The starting design is a nanobody modelled against a DUF533 domain-containing protein from Clostridium.

Target: MQINEILKTETAKRNFLMGLVFLAKVDGVVDETERTFFLNAASSLQLSSESVNEINSCWNKEVMPEINFDNKEEKLFFILQAVQLCSVDGGYTEKERLFIHELAKKLGLKSDSVEKIEAWVERGIQWQAEGNQLLKMEA

Starting nanobody: QVQLQESGGGLVQPGGSLRLSCAASGDIFNALYLGWYRQSPGKQRELVATIFGRFLTFHVYSVKGRFTISRENAKNAWYLQMNSLKPEDTGVYYCHARLGRGRSSWGQGTQVTVSS

Backbone model:
């Protein structure tokens, strides 16, 4: 799935990357490779220098600016990626869950929709773990 | 600690193609991002291409249209297809994985030489 098929406007793409920067800051130690990743992601989306500067400024901010998207699909896409980001290392904590649910509420999404996304991400993790166990079974 | 091993480097003429592979010793399915970096002689290591998460891929601008990053979850691996190679692409190519908070791994590198 390509990001341009879901996020149509520069504002939506900028807001998406800004949200992920803040989630990356919450999720772990930030290093130069993460900063470089987001700058290259913005460049690959052909964002303006103003948008790139705004995304880059998020590394030094404590509070996430208000972000929004143009439609429900974009909002759900963002929350899907946010849950996946926070689920790295099997560490989807209650703090992260509450943060994501608050973001979704601000975007006007129902908590039931967020719960379905969370369940789907968890099933994917379990699916991969089961596949790995099949490779270790006695034959 | 996940171990990464690159393969597929070598000597190639300008305009040629190479496919780099990164094989991981551990599960990378839920990695935050997977990437390829390169280091040219006398220069700092730079990002070439990256995949964010399981579903989102980004193509780095500096090699856009010539290089393509991809992943194969079943083989616990990811790839860099390099087409239309130029002498400027010469360098040591490293794979990198960001696996979680404060956890990342680097491969040992594979030499790519584009000889005019």
């Amino acid at each position: 799935m390509q990001i341009n098929e879901i996020l149509k406007t520069e504002t939506a793409k900028r807001n998406f990357l800004m949200g992920l920067v803040f989630l990356a800051k919450v999720d772990g130690v930030v290093d130069e490779t993460e900063r470089t990743f987001f700058l290259n992601a913005a460049s690959s989306l052909q964002l303006s220098s103003e948008s790139v500067n705004e995304i880059n400024s998020c590394w030094n901010k404590e509070v996430m600016p208000e972000i929004n998207f143009d439609n429900k699909e974009e909002k759900l896409f963002f929350i899907l990626q946010a849950v996946q980001l926070c689920s790295v290392d099997g560490g989807y904590t209650e703090k992260e869950r509450l943060f994501i649910h608050e973001l979704a509420k601000k975007l006007g999404l129902k908590s039931d929709s967020v719960e379905k996304i969370e369940a789907w991400v968890e099933r994917g993790i379990q699916w991969q773990a089961e596949g790995n166990q099949l490779l270790k079974m006695e034959a | 600690q996940v171990q990464l091993q690159e393969s597929g480097g070598g000597l190639v003429q300008p305009g040629g193609s190479l496919r780099l592979s990164c094989a991981a010793s551990g599960d990378i399915f839920n990695a935050l991002y997977l990437g390829w970096y390169r280091q040219s002689p006398g220069k700092q290591r730079e990002l070439v291409a990256t995949i964010f998460g399981r579903f989102l891929t980004f193509h780095v601008y500096s090699v856009k249209g010539r290089f393509t990053i991809s992943r194969e979850n079943a083989k616990n691996a990811w790839y860099l297809q390099m087409n239309s190679l130029k002498p400027e692409d010469t360098g040591v190519y490293y794979c990198h994985a960001r696996l979680g908070r404060g956890r990342s791994s680097w491969g040992q590198g594979t030499q790519v030489t584009v000889s005019s």

Numbering runs sequentially along each chain, not by an antibody scheme. The binder's CDR2 lies on a hydrophobic, largely helical surface that includes the target's Ile3, Phe37 and Leu85. CDR1 reaches the target's Val88 and Gln128, while CDR3 arginines pair with acidic target residues. All structures and binding effects here are computed, not measured.

## Design 1: S104E

The binder's Ser104, in CDR3, makes no steady target contact. Would S104E count as affinity maturation?

Prediction: No, affinity stays about flat. Glutamate only grazes the target's Thr33, which the binder's His96 stops touching. The starting design remains the best so far.

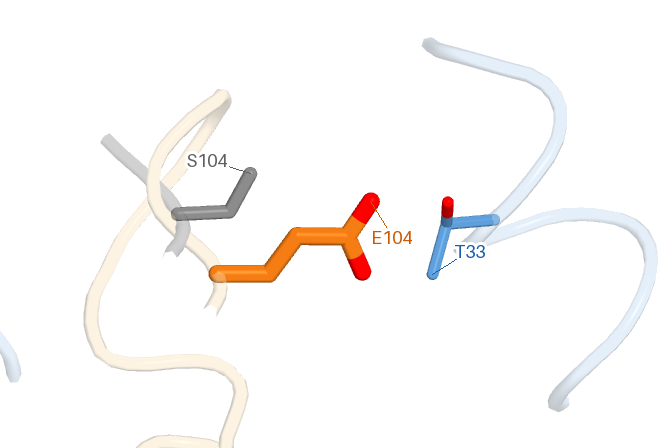
S104E beside the target's Thr33, with the old side chain gray, the new one orange and target residues blue. The close-ups each come from a single predicted structure, whose polar contacts are dashed; some don't hold up in repeat predictions, and the text doesn't count them.

## Design 2: R101T

The binder's Arg101, in CDR3, forms salt bridges with the target's Asp27 and Glu96. If we introduce R101T, should we expect improvement?

Prediction: No, expect a decline. No reliable pose emerges. Short, neutral threonine probably cannot replace arginine's charge pairing with this acidic patch, and the edit is dropped.

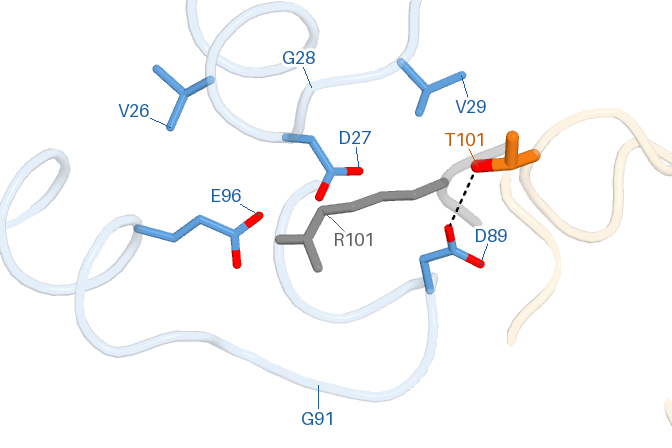
R101T near the target's Asp27, Asp89 and Glu96.

## Design 3: A31L

In CDR1, the binder's Ala31 just brushes the target's Val88. Does A31L improve complementarity?

Prediction: No, binding worsens. The model cannot place this variant confidently, so contacts offer no explanation, though leucine may be too bulky here. Alanine stays.

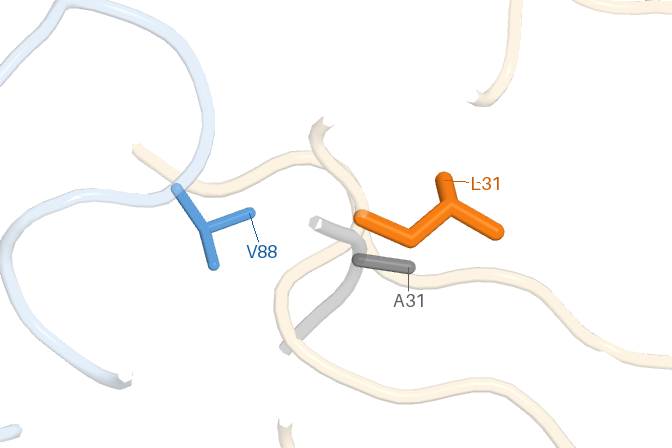
A31L beside the target's Val88.

## Design 4: F52L

The binder's Phe52, in CDR2, rests against the target's Leu20, Phe37 and Leu85. Does F52L damage the interface?

Prediction: No, binding likely holds. Leucine loses Leu20 but keeps Phe37 and Leu85, suggesting that an aromatic ring is dispensable. With no gain, the edit is not kept.

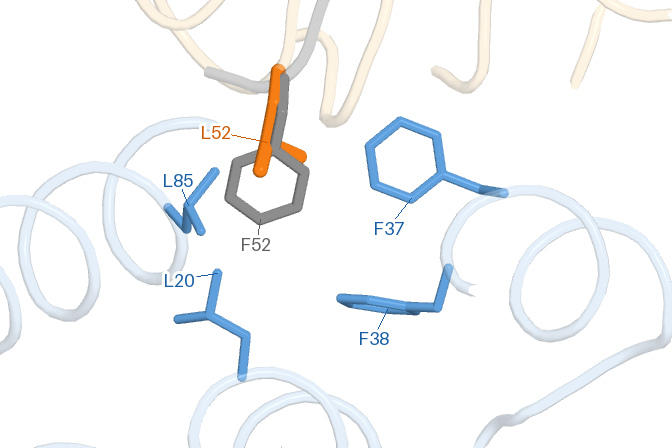
F52L among the target's Leu20, Phe37, Phe38 and Leu85.

## Design 5: R54W/F58I

In CDR2, the binder's Arg54 skims the target's Gln84, Trp120 and Gly124, while its Phe58 packs against Ile3, Phe37, Ala41 and Leu45. Is the target bound less tightly after R54W/F58I?

Prediction: No, much more tightly. Trp54 settles against the target's Gln84, Trp120, Val121, Gly124 and Ile125, and Ile58 retains Ile3 and Leu45. A broad ring plausibly suits this mostly nonpolar patch better than a charge does, but neither edit is tested alone, so the credit is shared. This becomes the best design so far.

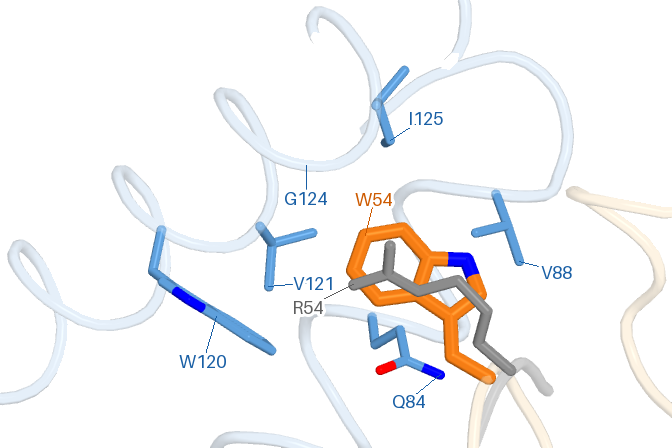
R54W against the target's Gln84, Trp120, Val121, Gly124 and Ile125.

## Design 6: N30W

The binder's Asn30, in CDR1, now touches the target's Val88. If N30W is made, does binding suffer?

Prediction: Yes, it suffers. Trp30 contacts the target's Ile125 instead, while the binder's Trp54 loses Val121 and Gly124. The new ring may crowd the existing one, and asparagine stays.

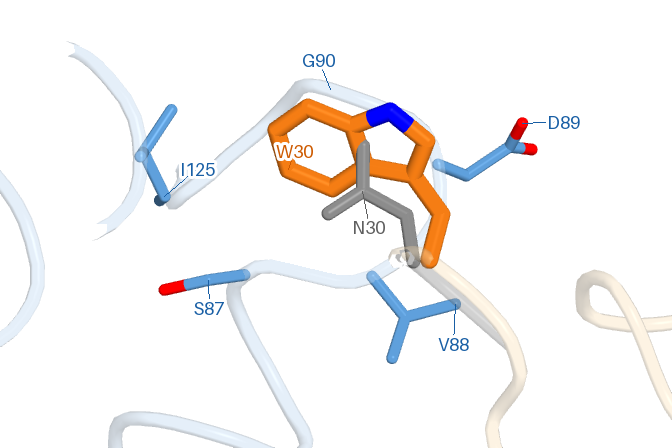
N30W near the target's Val88 and Ile125.

## Design 7: F29I

The binder's Phe29, in CDR1, lies against the target's Ile125 and Gln128. Would F29I mature affinity?

Prediction: No, it erodes affinity. Isoleucine keeps only Gln128, probably lacking the reach to cover Ile125 as well. Phenylalanine is retained.

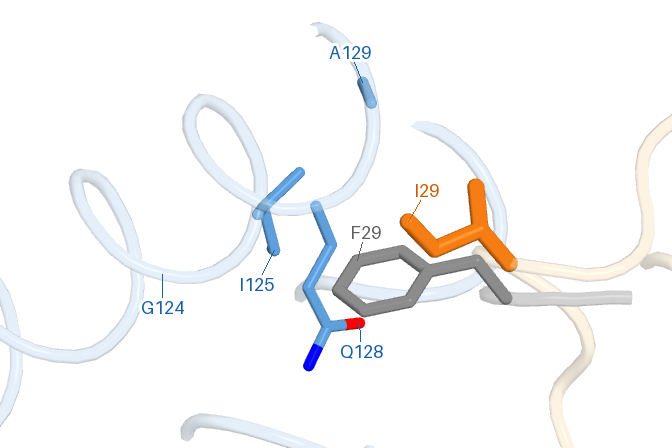
F29I beside the target's Ile125 and Gln128.

## Design 8: T57F

The binder's Thr57, in CDR2, makes backbone hydrogen bonds with the target's Met1 and Ile3. Should we expect T57F to help?

Prediction: No, expect weaker binding. Phenylalanine leans on Met1, but the hydrogen bonds disappear and the binder's Ile58 loses Ile3. The ring seems to disturb the backbone pairing, so threonine stays.

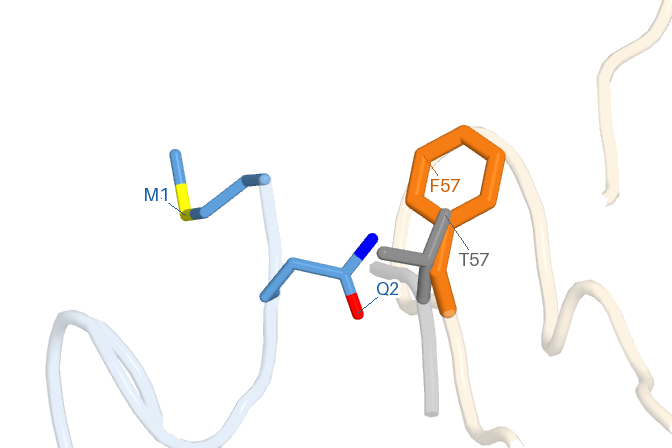
T57F beside the target's Met1 and Gln2.

## Design 9: G100Y

The binder's Gly100, in CDR3, makes only glancing contact with the target's Asp89. Does G100Y improve the fit?

Prediction: No, binding worsens. Tyrosine reaches the target's Val88 and Asp89, but the binder's Ile58 loses Leu45 and its Thr57 loses a hydrogen bond to Met1. The added bulk may shift the whole binder, and the edit is set aside.

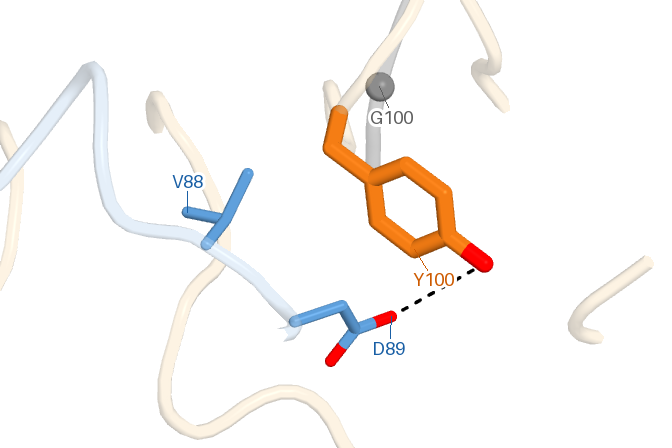
G100Y beside the target's Val88 and Asp89.

## Design 10: F52W

The binder's Phe52 currently contacts the target's Leu20, Phe37, Phe38 and Leu85. Would F52W harm the interface?

Prediction: No, binding likely holds. Tryptophan adds Leu17 and Ala41 but gives up Leu85. The pocket apparently accepts extra size without rewarding it, and the edit is not kept.

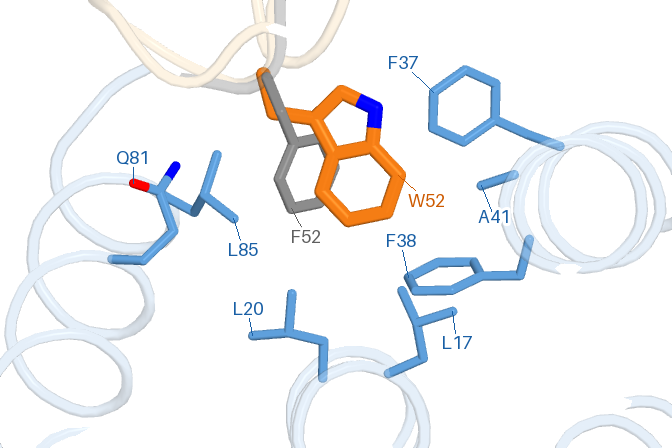
F52W among the target's Leu17, Leu20, Phe37, Phe38, Ala41 and Leu85.

## Design 11: F29S/L56Y

The binder's Phe29 covers the target's Ile125 and Gln128, and its Leu56, in CDR2, nestles among Ile3, Phe16, Phe77 and Gln81. Is the target held less tightly after F29S/L56Y?

Prediction: Yes, less tightly. Ser29 trades its packing for a hydrogen bond to the target's Asn132, while Tyr56 gains Met1 and Ile6 but loses Phe16. Losing the ring at 29 may hurt, as with F29I, but the two effects cannot be separated. Both edits are dropped.

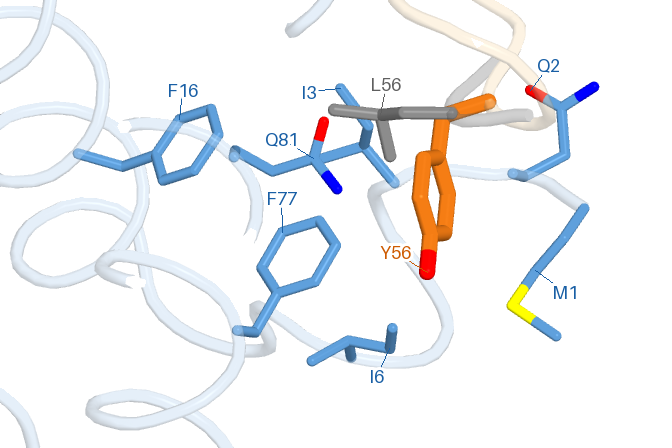
L56Y among the target's Met1, Ile3, Ile6, Phe16, Phe77 and Gln81.

## Design 12: R98Y

The binder's Arg98, in CDR3, forms a salt bridge with the target's Asp31 and touches Thr33. Would binding suffer with R98Y?

Prediction: No, it improves. Tyrosine hydrogen-bonds to Asp31 and packs against Asp31, Thr33 and Glu34. Combining a polar tip with a flat ring seems to outweigh the lost charge, even though the binder's Arg101 also loses its bridge to the target's Asp27. R98Y joins the best design so far.

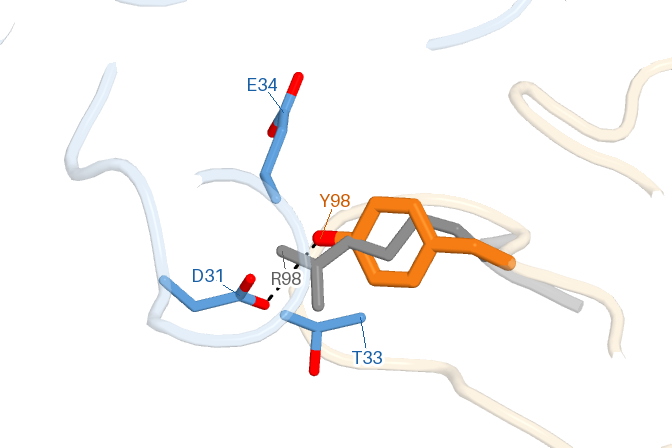
R98Y against the target's Asp31, Thr33 and Glu34.

## Design 13: S104E

The binder's Ser104 now lightly touches the target's Thr33. Is S104E an affinity-maturing edit in this setting?

Prediction: Yes, it matures affinity. Glutamate packs against Thr33, and the binder's Tyr33 picks up the target's Phe38. The same edit was neutral in the starting design, so the intervening edits may have brought Thr33 within useful reach. It is carried forward.

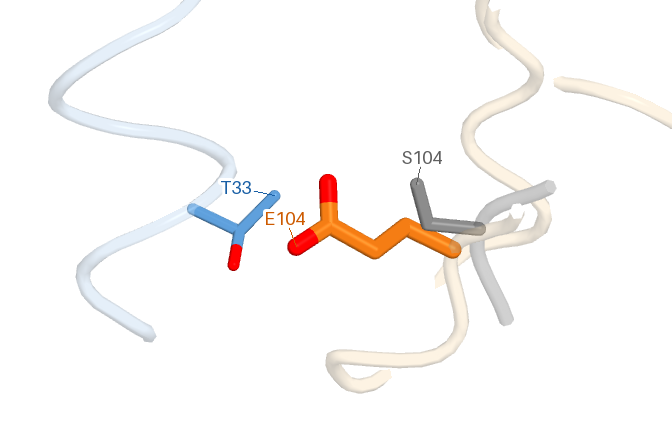
S104E next to the target's Thr33.

## Design 14: L56K

The binder's Leu56 still sits among the target's Ile3, Phe16, Phe77 and Gln81. If we introduce L56K, should the binder improve?

Prediction: No, expect a steep decline. The modelled pose becomes unreliable, probably because burying a charge in this greasy pocket is costly. Leucine stays.

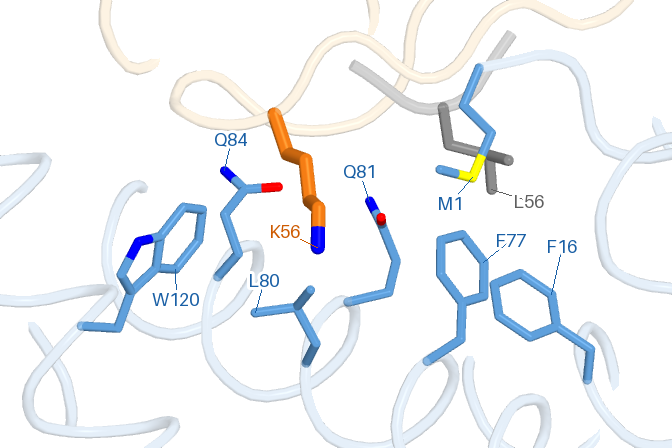
L56K laid onto the earlier design's pose, near the target's Phe16, Phe77 and Gln81.

## Design 15: F52I

The binder's Phe52 now touches the target's Leu20, Phe37, Phe38 and Ala41, and its backbone hydrogen-bonds to Gln81. Does F52I improve complementarity?

Prediction: Yes, binding improves. Isoleucine keeps Phe37 and the Gln81 bond and regains Leu85, while giving up the rest. Leucine made similar packing contacts without a gain, so contacts alone do not explain this; isoleucine's branching or the intervening edits may matter. The edit is kept.

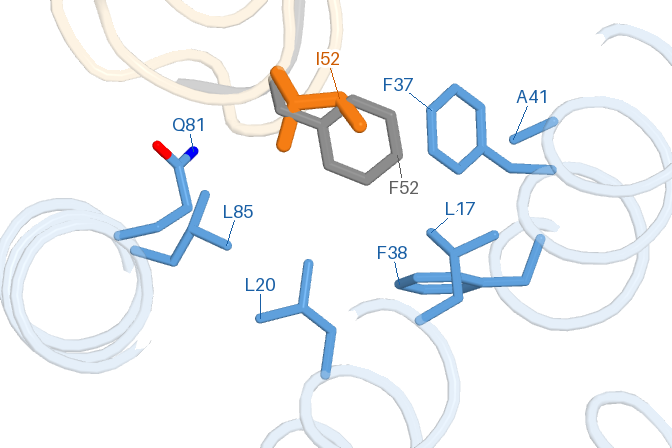
F52I among the target's Leu20, Phe37, Phe38, Gln81 and Leu85.

## What this target wants

The best design overall carries F52I/R54W/F58I/R98Y/S104E and is predicted to bind far better than the start, with a confidently modelled interface.

Final nanobody: QVQLQESGGGLVQPGGSLRLSCAASGDIFNALYLGWYRQSPGKQRELVATIIGWFLTIHVYSVKGRFTISRENAKNAWYLQMNSLKPEDTGVYYCHAYLGRGRESWGQGTQVTVSS

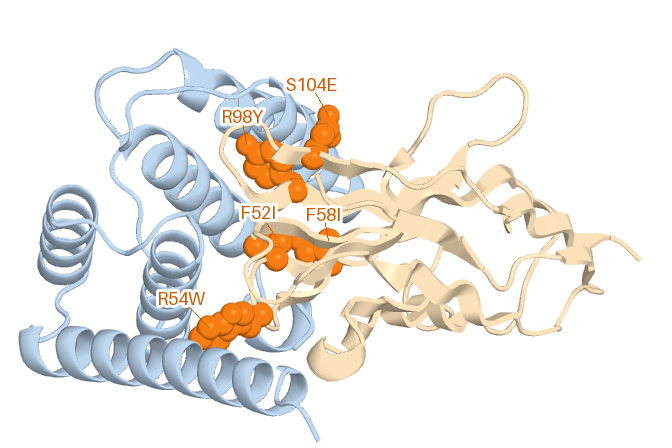
The final complex, with the target pale blue, the binder pale orange and side chains that differ from the start as orange spheres.

The predictions favor a hydrophobic CDR2: isoleucine at 52 against the target's Phe37 and Leu85, leucine at 56 by Phe16 and Phe77, and, as a pair, tryptophan at 54 by Trp120 and isoleucine at 58 by Leu45. They also favor threonine at 57, whose backbone pairs with the target's N-terminus, and phenylalanine at 29 over Ile125.

In CDR3, the models prefer polar partners: tyrosine at 98 for the target's Asp31, arginine at 101 for the acidic patch, where it ends up paired with Asp89, and, once the earlier edits are in place, glutamate at 104 for Thr33. They disfavor lysine at 56, smaller side chains at 29 or 101, and added bulk at 30, 31, 57 or 100.